Researcher: The target is thioredoxin from Lentisphaerae bacterium ADurb.Bin242: MSLQNKITVIKFTRKNCGPCRTLEWILEGIENSLPGVEFIHFDAEENPEKTEKYEVRSVPLILIESNGEVLRHLSGIISREKLLRTIGEVISESGT

The starting minibinder is: MRKVTYEEFKEMFGEEDAREFVRLMKESPERGYEYAEKLAKKKGGEEYREVARFFFNYYLDNNS

In silico complex, binder last:
Amino acid sequence: MSLQNKITVIKFTRKNCGPCRTLEWILEGIENSLPGVEFIHFDAEENPEKTEKYEVRSVPLILIESNGEVLRHLSGIISREKLLRTIGEVISESGT
Amino acid sequence: MRKVTYEEFKEMFGEEDAREFVRLMKESPERGYEYAEKLAKKKGGEEYREVARFFFNYYLDNNS
């Protein structure tokens, strides 16, 4: 009997956001490197309930969840390598 | 995993543009992104866009 850990990467952006466009460019195609990780994108202005639930104070913001629990938050522009490394940490922590 | 060094970026885009890109990256990642997008558009083709993106990511990883 085993539970499968569900890893979800949630990205919050908004319209008219230069840093958000920059992050999108950095991360273009990243989901192809991580089959089995769910990627979800919310526009913070279109999703006020999600924005409030996750206490989003500024965008862009990346949250990494394992089984619905937020384990990491990454604010602003981050490198592709940093995101991949952080996701790997969550996967490892969740698989023990 | 693709790695684009400063020398490769310079070879493809020219020394003046490579120096300006690095200068703008030091001001902010957003300024660097906008300049790289401009350079790639001027050259045309997806190859230039990809090289610019990969060098941008390389720079961030080594300077953050």

Modeller: All structures and binding changes here are computed predictions, not laboratory measurements.

Researcher: Does the binder variant with R49->I and L60->Q enhance binding?

Modeller: No, predicted binding falls sharply. The substitutions remove a salt bridge to target E28 and put a polar group where leucine lay against target I26 and S79. Either could matter, but the variant has no reliable pose to inspect.

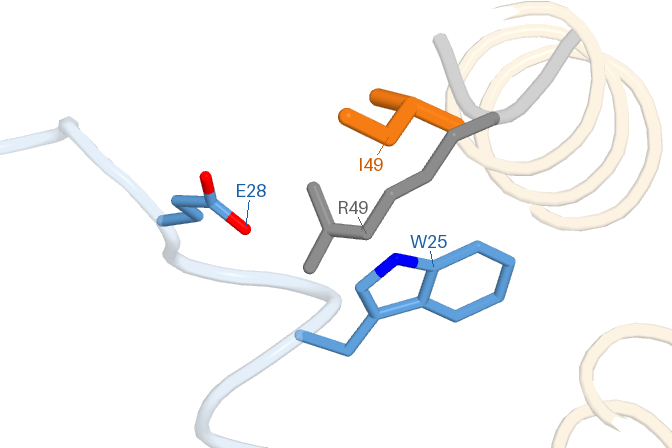
R49->I overlaid on the parent's pose, with the old side chain gray, the new one orange, and target W25 and E28 blue. Dashes in these pictures mark polar contacts in a single prediction; only those that persist from model to model count as bonds in the text.

Researcher: Might the A52->G variant be expected to bind more poorly?

Modeller: Yes, much poorer binding is expected, with no dependable placement. Alanine's methyl group rests on target W25. Glycine removes it and may also loosen the binder's fourth helix.

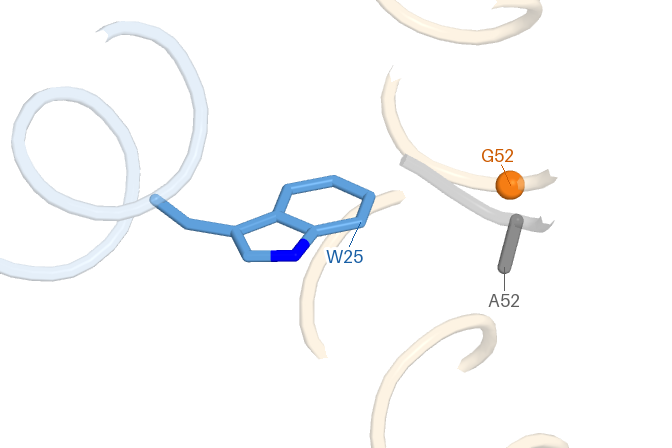
A52->G beside target W25.

Researcher: Does Y33->V with A36->L strengthen or weaken the complex?

Modeller: It greatly weakens the modelled complex, leaving the pose uncertain. Both original residues meet target W25 from helix 3, and Y33 also touches target T22. Valine may leave a gap, or leucine may crowd the tryptophan.

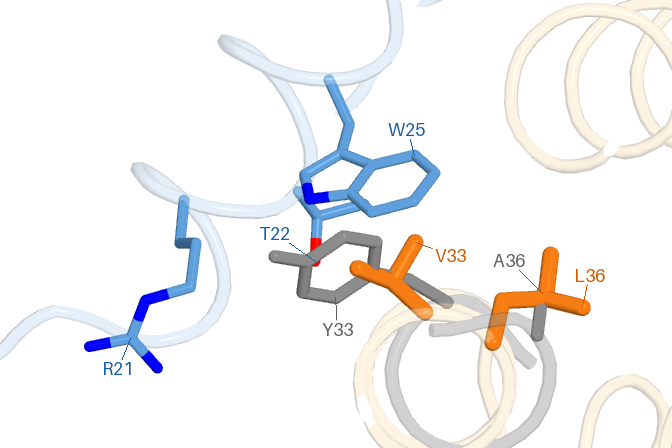
Y33->V and A36->L with target R21, T22 and W25.

Researcher: Tell me whether E30->Y affects binding.

Modeller: It seems to: predicted binding weakens. The glutamate, in helix 3, sits against target G18 and P19. A ring may be too bulky there, though no trustworthy pose confirms that.

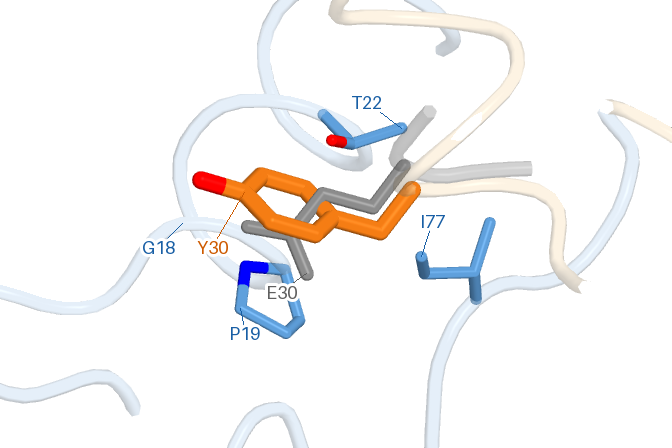
E30->Y near target G18, P19, T22 and I77.

Researcher: Does R53->Q with L60->N enhance binding?

Modeller: No, it is predicted to reduce binding severely, and the binder finds no clear position. In the parent, R53 leans on target W25 and E28, and L60 on target I26 and S79. Shorter polar side chains plausibly cover that surface less well.

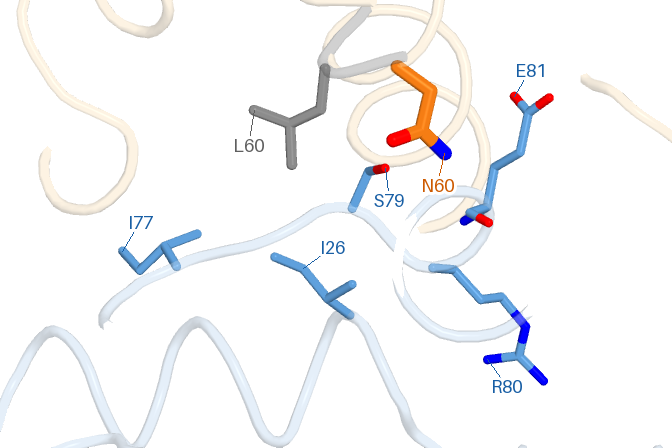
L60->N overlaid on the parent's pose, near target I26 and S79.

Researcher: Might Y33->F with F56->L bind more poorly?

Modeller: Yes, far poorer binding is expected. Both original rings contact target T22 and W25, and F56 also reaches target I26. With the new pose unresolved, the lost hydroxyl and the lost ring both remain possible causes.

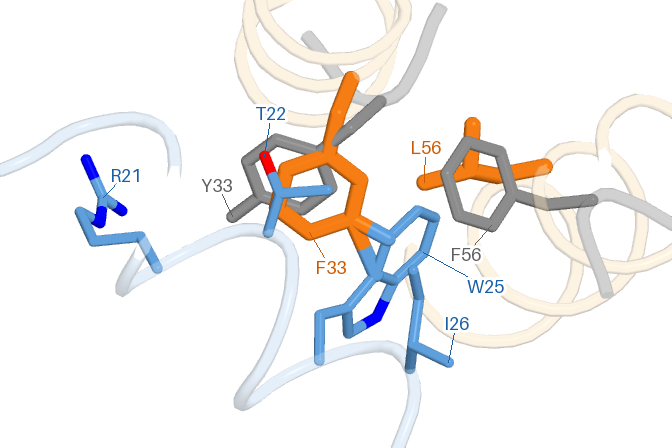
Y33->F and F56->L with target T22, W25 and I26.

Researcher: Does Y33->H strengthen or weaken the complex?

Modeller: It strengthens the predicted complex, and this variant becomes the parent. Histidine keeps the packing against target T22 and W25, reaches R21, and hydrogen-bonds to T22. A compact polar ring seems to suit this mixed surface. Elsewhere, binder D61 gains a salt bridge to target R85, and two close approaches between acidic residues disappear.

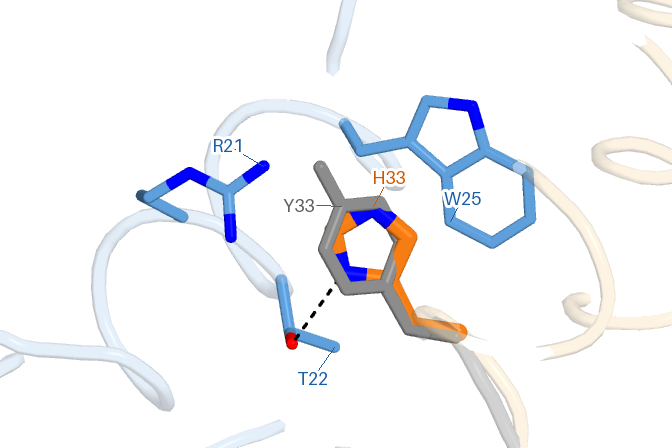
Y33->H with target R21, T22 and W25.

Researcher: Tell me whether E30->G with A36->G affects binding.

Modeller: It appears to: modelled binding weakens. Position 30 gives up target G18 and P19 and only grazes T22, while position 36 loses target W25. Two glycines may also destabilize helix 3.

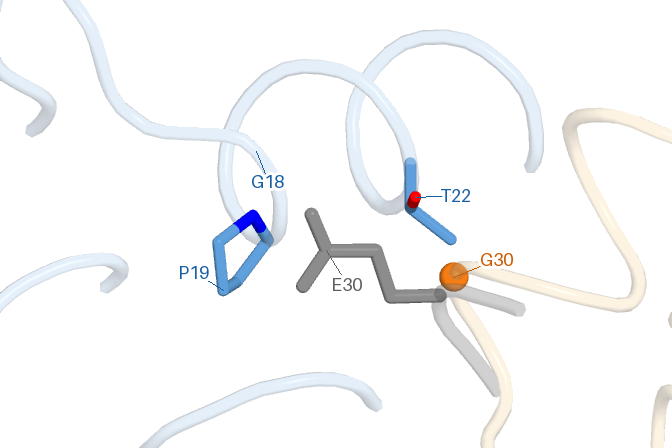
E30->G near target G18, P19 and T22.

Researcher: Does R53->K with L60->Q enhance binding?

Modeller: No, predicted binding drops, although lysine keeps target W25, pairs with E28 and avoids the repulsion from R80. The cost may lie elsewhere: Q60 merely brushes target I77 and S79, binder N57 loses its hydrogen bond to target I26, and binder D61 loses its salt bridge.

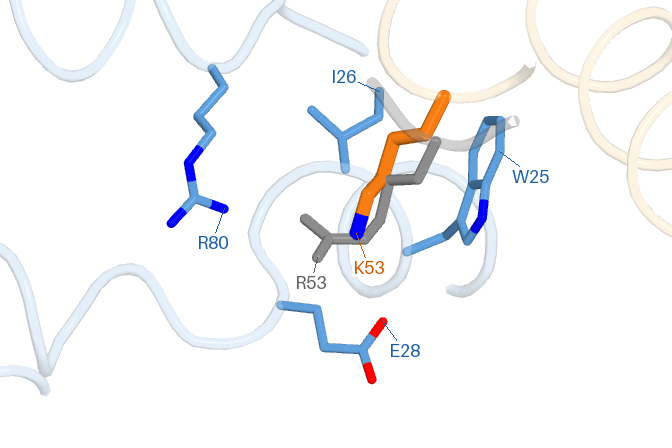
R53->K with target W25, I26, E28 and R80.

Researcher: Might M1->Q with E30->T bind more poorly?

Modeller: No; it is predicted to bind better, and both substitutions carry forward. Q1, at the binder's N-terminus, keeps methionine's contact with target R80 and adds a hydrogen bond to it. T30 leaves target P19, retains G18 and hydrogen-bonds to T22. Either new bond could contribute.

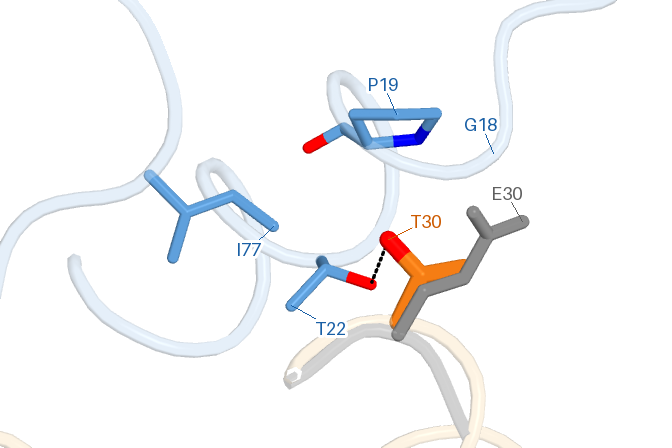
E30->T near target G18, P19, T22 and I77.

Researcher: Does H33->F with R53->K strengthen or weaken the complex?

Modeller: It weakens the computed complex considerably. Phenylalanine touches the same residues as histidine but cannot hydrogen-bond to target T22. Lysine keeps the salt bridge to target E28 but no longer lies against it. Binder D61 also loses target R85, and a new salt bridge from binder E37 to target R21 does not make up the difference.

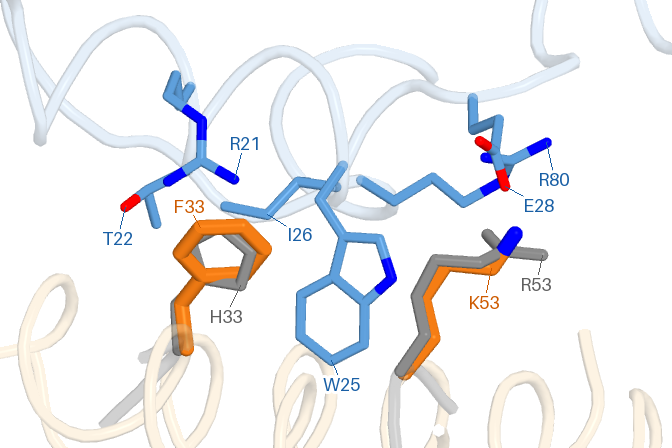
H33->F and R53->K with target R21, T22, W25 and E28.

Researcher: Tell me whether T30->E with H33->F affects binding.

Modeller: It seems to: weaker binding is predicted. E30 regains target P19 and F33 preserves the ring contacts, but both hydrogen bonds to target T22 vanish, as does binder D61's salt bridge. Packing alone apparently cannot replace them.

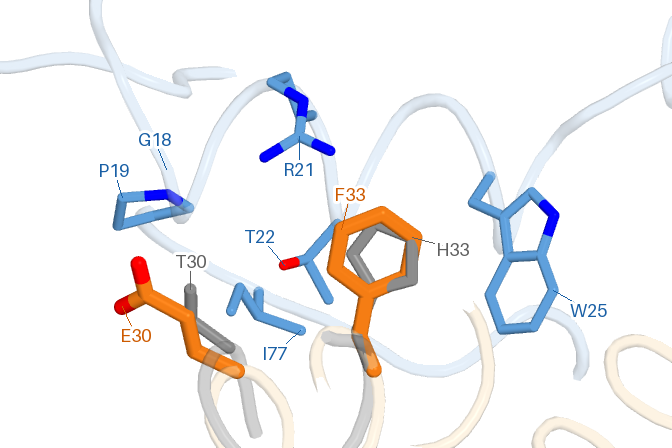
T30->E and H33->F with target G18, P19, T22 and W25.

Researcher: Does T30->E with H33->Y enhance binding?

Modeller: No, restoring these starting residues greatly reduces predicted binding. Again the bonds to target T22 and the bridge to R85 go. This variant differs from the previous step's only by tyrosine's hydroxyl, which suggests that group is unwelcome here, though the contacts do not show why.

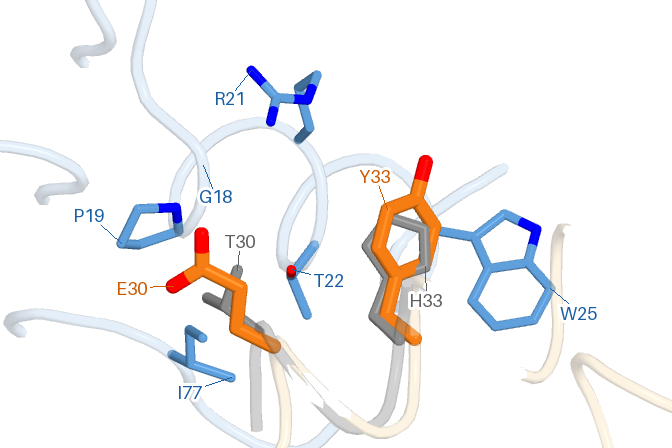
T30->E and H33->Y with target G18, P19, T22 and W25.

Researcher: Might N57->Y with L60->I bind more poorly?

Modeller: Yes, much poorer binding is expected, despite added contacts. Y57 keeps asparagine's hydrogen bond to the target I26 backbone and adds others to target W25 and R80, while I60 still meets target S79. However, binder D61 loses target E81 and R85. The large ring or the branched isoleucine may disturb how this end of helix 4 sits.

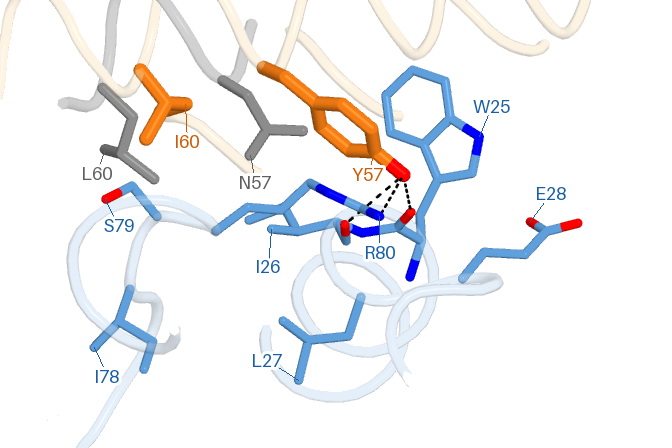
N57->Y and L60->I with target W25, I26, S79 and R80.

Researcher: Does F56->M with S64->Q strengthen or weaken the complex?

Modeller: It strengthens the modelled complex, giving a new parent. Methionine releases target T22 but keeps W25 and I26. Its flexibility may let helix 4 settle, since binder R49 and A52 now touch target W25, and binder R53 reaches target I26. Terminal Q64 hydrogen-bonds to the target I77 backbone, where serine had no lasting contact, although binder D61 loses its bond to target S79. The step does not separate the two substitutions' contributions.

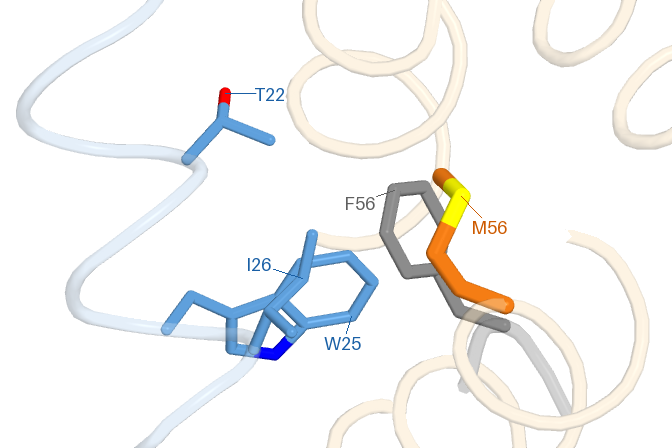
F56->M with target T22, W25 and I26.

Researcher: Tell me whether D17->A affects binding.

Modeller: It seems to: predicted binding weakens. This position in helix 2 has no stable target contact before or after. Binder R49 slips off target W25, but the contacts offer no direct explanation.

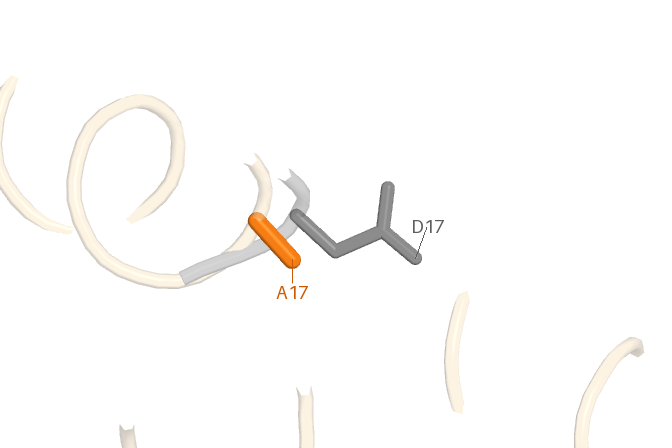
D17->A, with no target residue close enough to draw.

Researcher: Which design comes out best overall?

Modeller: The one carrying M1->Q, E30->T, Y33->H, F56->M and S64->Q, predicted to bind far better than the start: QRKVTYEEFKEMFGEEDAREFVRLMKESPTRGHEYAEKLAKKKGGEEYREVARFFMNYYLDNNQ

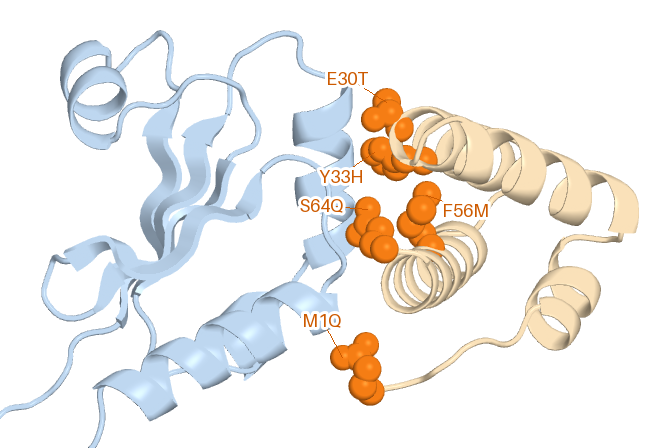
The final complex, with the target pale blue, the binder pale orange, and side chains that differ from the start as orange spheres.

Researcher: What does this target want from a binder?

Modeller: The predictions favor close packing around target W25 and I26, supplied by small alanines at binder positions 36 and 52, flexible methionine at 56 and leucine at 60. Beside that patch, they favor compact hydrogen-bonding partners for target T22: threonine at 30 and histidine at 33, the only beneficial substitution tested alone.

Around the edges, the favored design pairs binder R49 and R53 with target E28, and binder D61 with target R85, while the amides of binder N57 and Q64 bond to the target's backbone.

The predictions disfavor glycine at 52, tyrosine at 30 or 33, and alanine in place of the outlying D17. Paired substitutions also argue, less firmly, against phenylalanine at 33, polar residues at 60 and shortening R53. Extra contacts at one position need not improve predicted binding when others are lost.